# Side-chain changes in a minibinder against a yippee-like protein

The surface covered by the binder consists mainly of a loop and a short helix of Protein yippee-like, from the flowering-plant group Mesangiospermae. It mixes hydrophobic side chains with serines, lysines and exposed backbone. All structures described here, like every gain, loss and neutral effect, are computed rather than measured.

Target sequence: MGRLFVITLEGSIYKCKHCQTHFSLADHIISKSFHCSHGRAYLFDKVVNVTVGAKEERMMMTGMHTVVDIFCVGCGSIVGWKYEAAHDKSQKYKEGKFILERFKVAGPDGSLYTVSHDDELGSDDEP

Starting binder, 63 residues: GILKEPAGDTIIKYIDQPDELKRIMRENDLEDFKRALRFFIRWFKEEGETEKARLAEEILAAA

In silico complex, binder last:
Amino acid sequence: MGRLFVITLEGSIYKCKHCQTHFSLADHIISKSFHCSHGRAYLFDKVVNVTVGAKEERMMMTGMHTVVDIFCVGCGSIVGWKYEAAHDKSQKYKEGKFILERFKVAGPDGSLYTVSHDDELGSDDEP
Amino acid sequence: GILKEPAGDTIIKYIDQPDELKRIMRENDLEDFKRALRFFIRWFKEEGETEKARLAEEILAAA
Repeated sequence: MGRLFVITLEGSIYKCKHCQTHFSLADHIISKSFHCSHGRAYLFDKVVNVTVGAKEERMMMTGMHTVVDIFCVGCGSIVGWKYEAAHDKSQKYKEGKFILERFKVAGPDGSLYTVSHDDELGSDDEP
Repeated sequence: GILKEPAGDTIIKYIDQPDELKRIMRENDLEDFKRALRFFIRWFKEEGETEKARLAEEILAAA
């Protein structure tokens, strides 16, 4: 067998919607109020079982950040990004933290996030 | 209302204006702000921002 070393988590698990690889726990959510091009994104203190892409500079609403995309080790799907550096001092709390795009993951109850089903179509997520 | 920026960015911006932060929390996603405040209490302490950590604790307790 090949050497894919995958960590198994216990608790309220967020996991890959395609291959069920475990990424993080609900207790590791810092905030659910982030966004990506496909809807909501959650900031996590810790994420496992991902690989990283090349460093990129991205201008975000809150300033320039250096990020890497993160990919599921099980299936290779891009699932979010990791903040490597924040240019603005007020944004330093994000360094080393992970974004999981809610559309890319299944939550603790196993339900899939959909733009039409979630509160994304409700008043809370509309721009 | 719907904020354009994350709760954490709002906390950083308004921690020195506690009454305004409390108002913003009530008018938006209170539970997400409380979650973020629990993280910021630890983060402010680790950064040596003792007064901001104290303010975050007071705001969380009042919510």

The binder's third helix meets the target loop around Ile30 to Ser33, while its first and third helices both reach target Tyr93. Each step makes changes to the parent, the best design so far, and is judged against it.

## 1. D32E/R35L

Due to D32E/R35L, the predicted interaction is severely undermined, and no reliable pose remains. In the parent, binder Asp32 hydrogen-bonds to target Ser31, Ser33 and the loop backbone, while binder Arg35 rests against target Ile29, Ile30 and Lys32. Glutamate keeps the charge but may overreach these closely spaced partners.

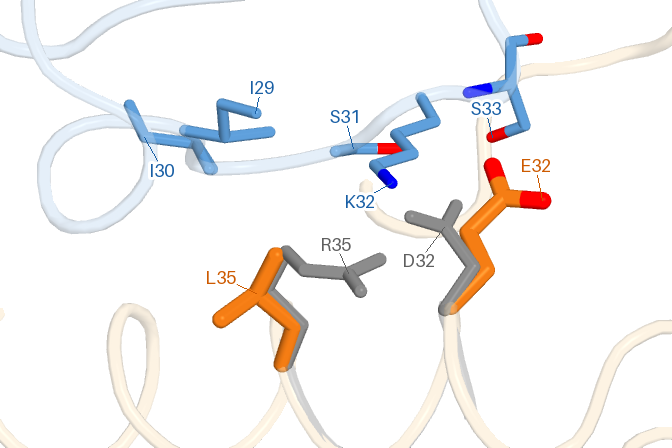
D32E/R35L overlaid on the parent's pose, with old side chains in gray, new ones in orange and target Ile29 to Ser33 in blue. Throughout, dashed lines are the polar contacts of just the one model drawn; the discussion ignores those that don't recur across predictions.

## 2. D9R/F39Q

The D9R/F39Q variant, set against the parent, is predicted to be a far weaker binder and cannot be placed with confidence. Binder Asp9 ordinarily hydrogen-bonds to target Tyr93 and pairs with target Lys94, which arginine could repel. Glutamine, meanwhile, removes a ring that lies against target Ile30, Tyr93 and Lys97.

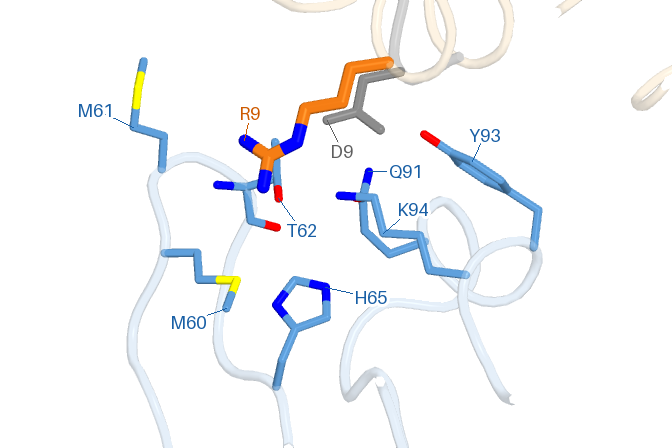
D9R overlaid on the parent's pose, near target Thr62, Gln91, Tyr93 and Lys94.

## 3. D9N/D32E

Bearing D9N/D32E, the binder is expected to bind much less strongly, with no dependable pose. Both changes are chemically conservative, one removing a charge and the other adding a methylene group. At least one of the two aspartate sites therefore seems to have exacting requirements.

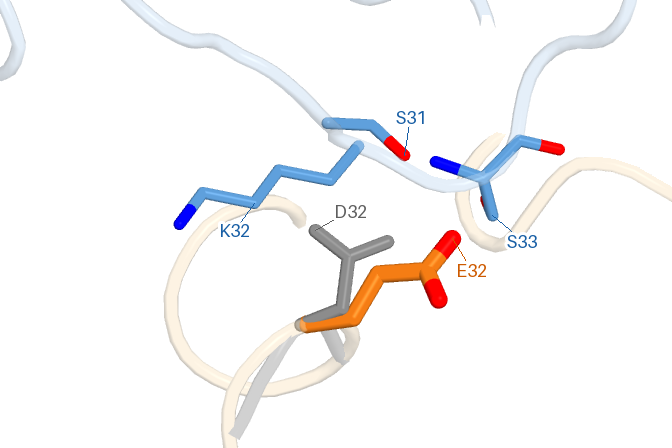
D32E overlaid on the parent's pose, beside target Ser31, Lys32 and Ser33.

## 4. E5I/R35S

E5I/R35S brings a large predicted impairment and leaves the binding mode uncertain. Binder Glu5 only grazes target Ser33, whereas binder Arg35 lies along the target loop. Serine is probably too short to replace that packing, although its effect is not isolated.

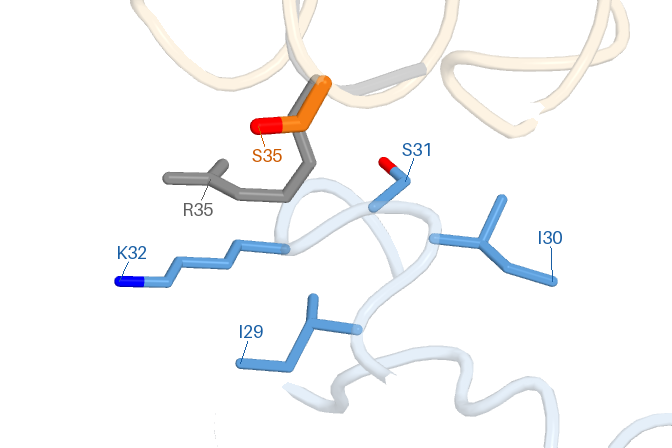
R35S overlaid on the parent's pose, beside target Ile29 to Lys32.

## 5. A36L/F40Y

Due to A36L/F40Y, the modelled interaction is greatly weakened, and no convincing complex emerges. In the parent, binder Ala36 shares a backbone hydrogen bond with target Ile30, and binder Phe40 contacts target Tyr93. Either leucine's bulk or tyrosine's hydroxyl may be hard to accommodate at such close quarters.

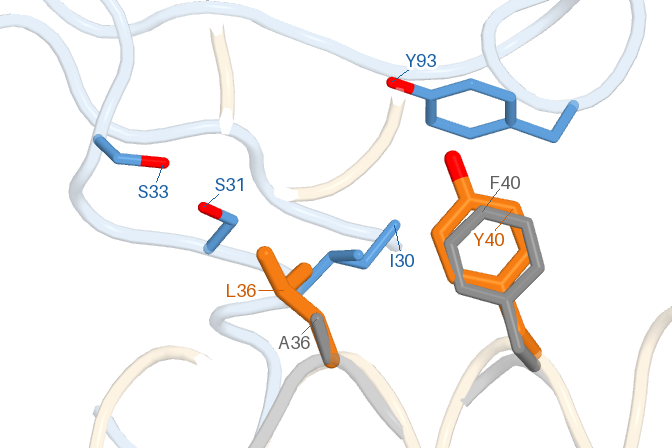
A36L/F40Y overlaid on the parent's pose, with target Ile30, Ser31, Ser33 and Tyr93.

## 6. K4R/P6N

The K4R/P6N variant is a stronger predicted binder and becomes the parent. Where binder Pro6 touches target Phe34, asparagine keeps that contact, reaches target Ser33 and hydrogen-bonds to target Tyr93. Its polar amide plausibly suits this partly polar surface. Binder position 4 has no persistent contact before or after, but may still contribute.

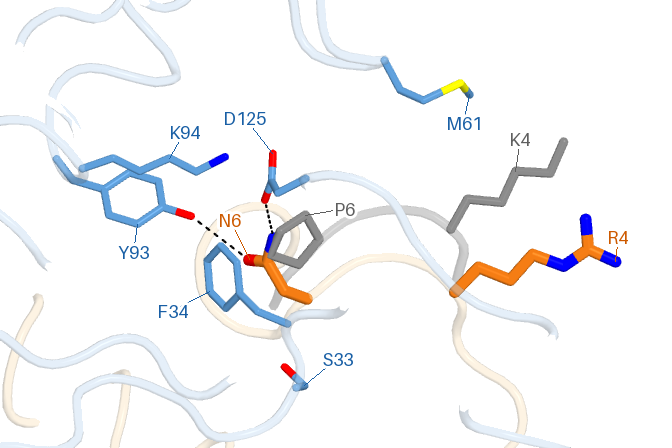
K4R/P6N with target residues including Ser33, Phe34 and Tyr93.

## 7. I2P/K13R

Bearing I2P/K13R, the binder is computed to bind more strongly, and both changes are carried forward. Neither position engages the target steadily in either design, so the contacts do not explain the gain.

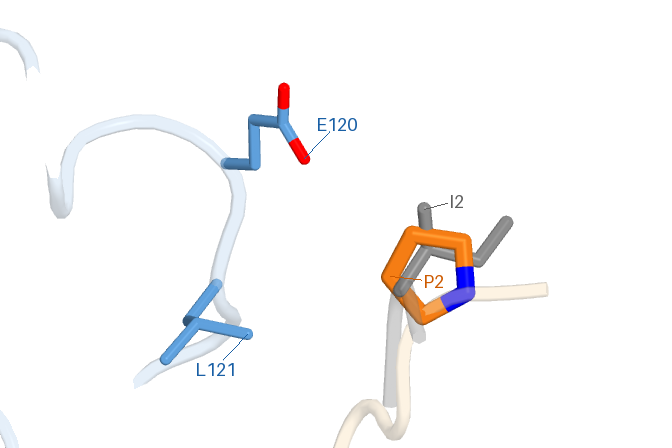
I2P with target Glu120 and Leu121.

## 8. G8V/I12L

For G8V/I12L, the prediction is a large impairment. Binder Gly8 scarcely reaches target Tyr93, whereas valine presses against both it and target Phe34. Binder Leu12 keeps target Tyr93 but gives up target Ser90. Binder Asn6 and the Asp9 backbone lose their hydrogen bonds to Tyr93, and the salt bridge to target Lys94 disappears, suggesting a local shift.

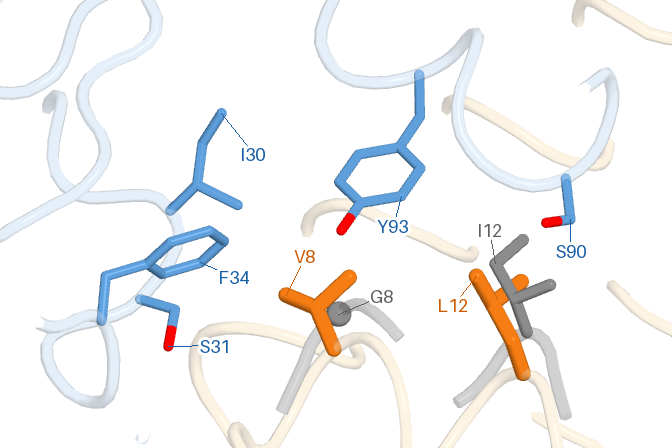
G8V/I12L with target Ile30, Phe34, Ser90 and Tyr93.

## 9. N6L/D9K

Due to N6L/D9K, the computed interaction is badly undermined and the pose becomes unreliable. Leucine lacks the polar amide of binder Asn6. Lysine reverses the charge of binder Asp9, which in this parent engages target Gln91, Tyr93 and Lys94. Either could disrupt this polar network.

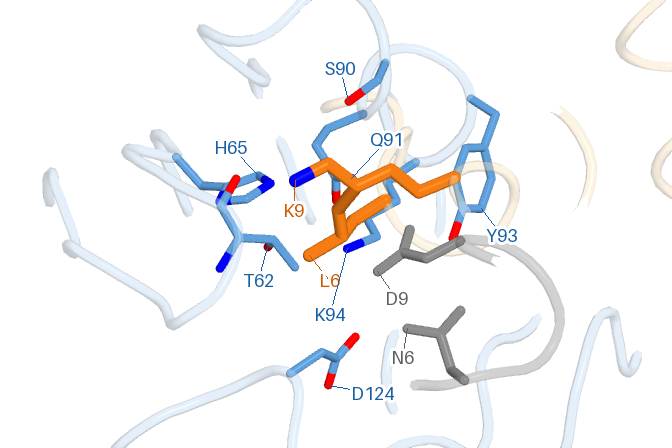
N6L/D9K overlaid on the parent's pose, near target Gln91, Tyr93 and Lys94.

## 10. G8V/I15L

The G8V/I15L variant, set against the parent, is a much weaker predicted binder. Binder Val8 again meets target Phe34 and Tyr93, while position 15 stays off the interface. The hydrogen bonds from binder Asn6 and the Asp9 backbone to Tyr93 are lost, as is that from binder Ala36 to target Ile30, perhaps through crowding.

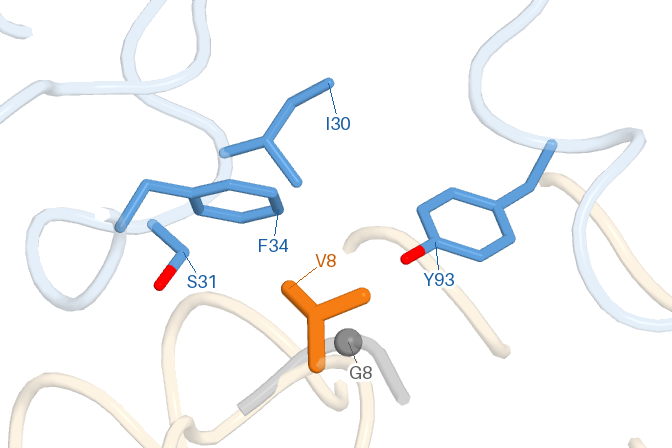
G8V with target Ile30, Ser31, Phe34 and Tyr93.

## 11. A7Y/F40A

Bearing A7Y/F40A, the binder is expected to bind far less strongly, and its placement is unresolved. Binder Ala7 sits close enough for a backbone hydrogen bond to target Ser33, so tyrosine may not fit. Alanine at binder position 40 also removes the ring beside target Tyr93, and the two effects cannot be separated.

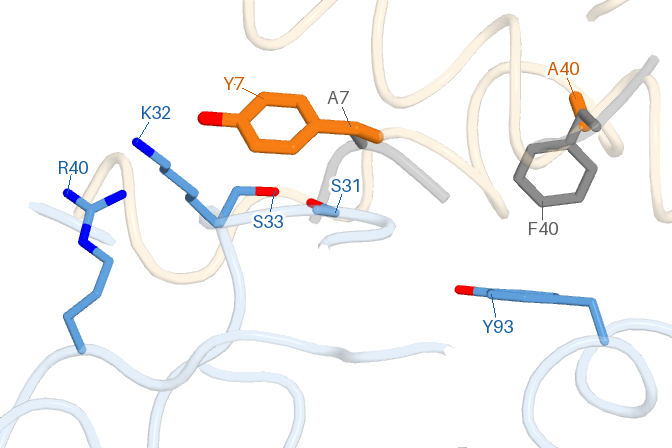
A7Y/F40A overlaid on the parent's pose, with target Ser31 to Ser33, Arg40 and Tyr93.

## 12. G8V/K22L

G8V/K22L gives a large predicted impairment. Binder position 22, in the second helix, has no lasting target contact. Binder Val8 contacts target Phe34 and Tyr93, the same hydrogen bonds to Tyr93 vanish, and binder Ile12 leaves target Ser90. The recurrence suggests that valine fits poorly in this parent.

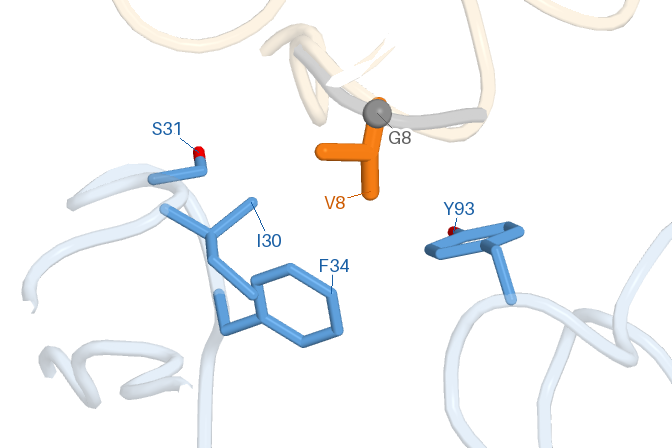
G8V beside target Ile30, Ser31, Phe34 and Tyr93.

## 13. G8V/F33S

Due to G8V/F33S, the predicted interaction is sharply weakened, with no trustworthy pose. Binder Phe33 has no stable target contact but may support the binder's own fold. If so, serine could loosen the helices while valine adds bulk at the interface.

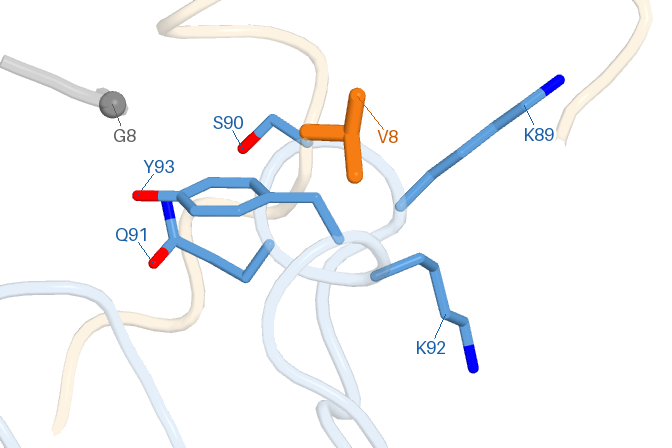
G8V overlaid on the parent's pose, with target Lys89 to Tyr93.

## 14. G8L/R35L

The G8L/R35L variant is modelled as a far weaker binder than the parent. Binder Leu8 spreads across target Ile30, Ser31, Phe34 and Tyr93, but binder Asn6 loses its packing and hydrogen bond. Binder Leu35 only brushes the loop that arginine covers. The new contacts apparently fail to repay these losses.

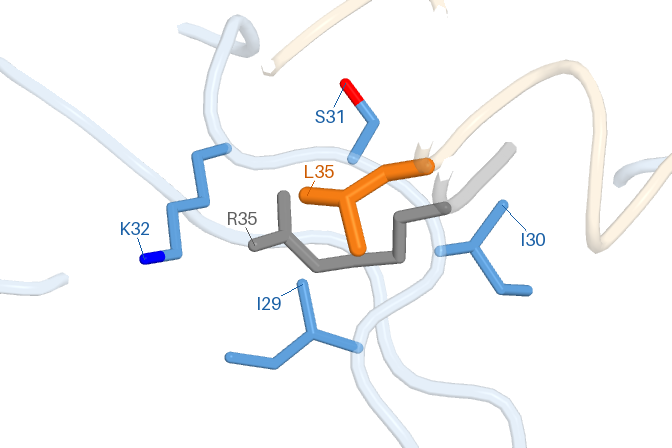
R35L with target Ile29 to Lys32.

## 15. R4E/G8A

Bearing R4E/G8A, the binder is predicted to bind with essentially unchanged strength, and the parent is retained. Glutamate gives up the faint contact of binder Arg4 with target Gly122 and Ser123. Binder Ala8 gains packing against target Phe34 and Tyr93, possibly offsetting the lost hydrogen bond from binder Asn6.

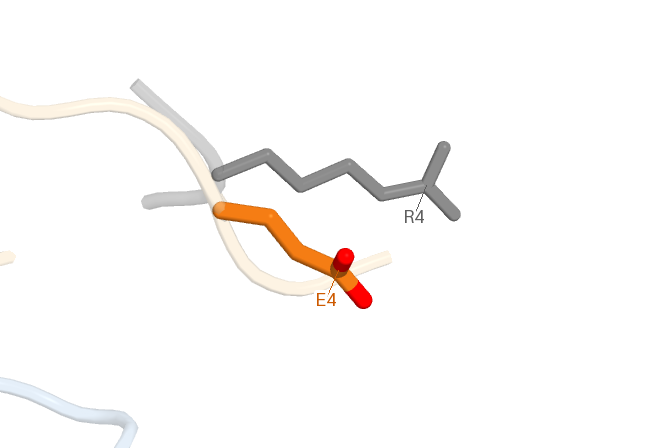
R4E, with no target residue near enough to be drawn.

## 16. G8V/F40L

G8V/F40L is a predicted improvement and becomes the parent. Binder Val8 rests on target Tyr93 without engaging Phe34, while binder Leu40 has no steady target contact. Binder Asp9 gains packing against Tyr93, although the hydrogen bonds and salt bridge lost in step 8 are lost here too. Since every Val8 variant retaining binder Phe40 fares badly, the smaller leucine may make room for valine.

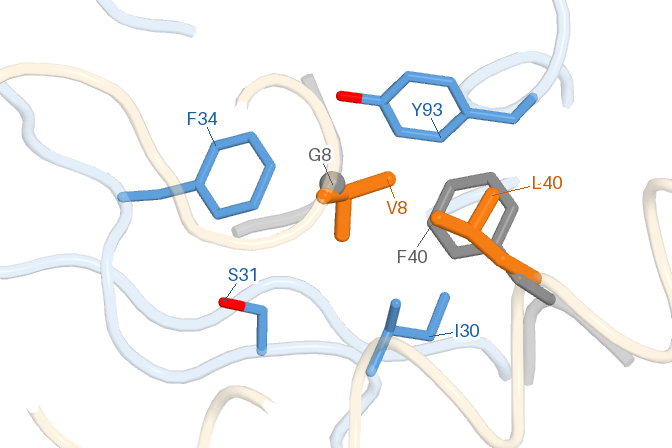
G8V/F40L with target Ile30, Ser31, Phe34 and Tyr93.

## 17. V8A/M25A

Due to V8A/M25A, the modelled interaction is undermined, and the parent stands. Binder Ala8 still contacts target Tyr93, binder Leu40 joins it, and binder Asn6 and Ala36 regain hydrogen bonds to target Tyr93 and Ile30, respectively. These gains do not explain the decline. Alanine may fill position 8 less well, or binder Met25, which has no steady target contact, may stabilize the fold.

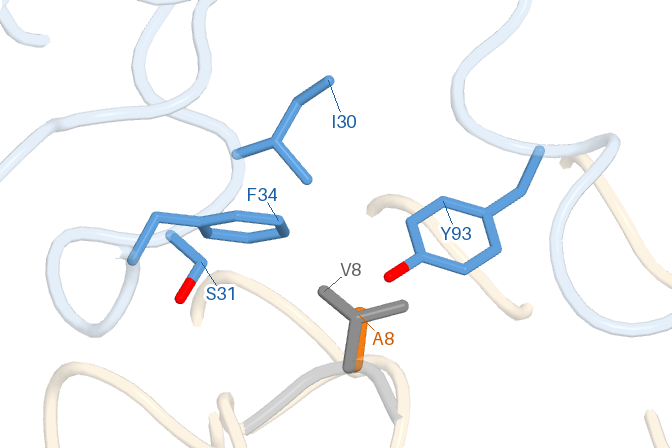
V8A with target Ile30, Ser31, Phe34 and Tyr93.

## The resulting design and the target's preferences

The best design comes from step 16 and carries I2P/K4R/P6N/G8V/K13R/F40L. Its predicted binding is far better than that of the starting design, and its interface is modelled with confidence.

Final sequence: GPLRENAVDTIIRYIDQPDELKRIMRENDLEDFKRALRFLIRWFKEEGETEKARLAEEILAAA

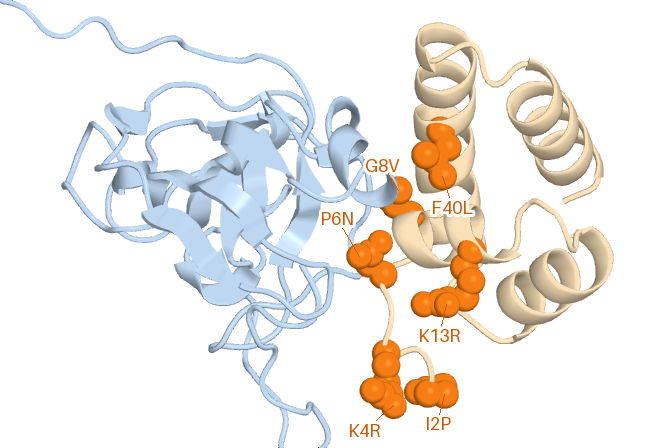
The final complex, with the target in pale blue, the binder in pale orange and side chains that differ from the start as orange spheres.

The predictions favor a binder that surrounds target Tyr93 while holding the loop from target Ile29 to Phe34. Binder Val8, Ile12, Phe39 and Trp43 supply hydrophobic packing around the tyrosine, and binder Asp9 hydrogen-bonds to it and to target Gln91. Along the loop, the favored binder residues are a short, acidic Asp32 for the serines and backbone, a long Arg35 despite the nearby charge of target Lys32, a polar Asn6 and a small Ala7.

The predictions disfavor replacing either aspartate, shortening Arg35, making position 39 polar, or enlarging Ala7 or Ala36, though each warning rests on paired changes. They also favor choosing binder positions 8 and 40 together: valine at 8 does well with leucine at 40, whereas valine or leucine at 8 is best avoided while Phe40 remains.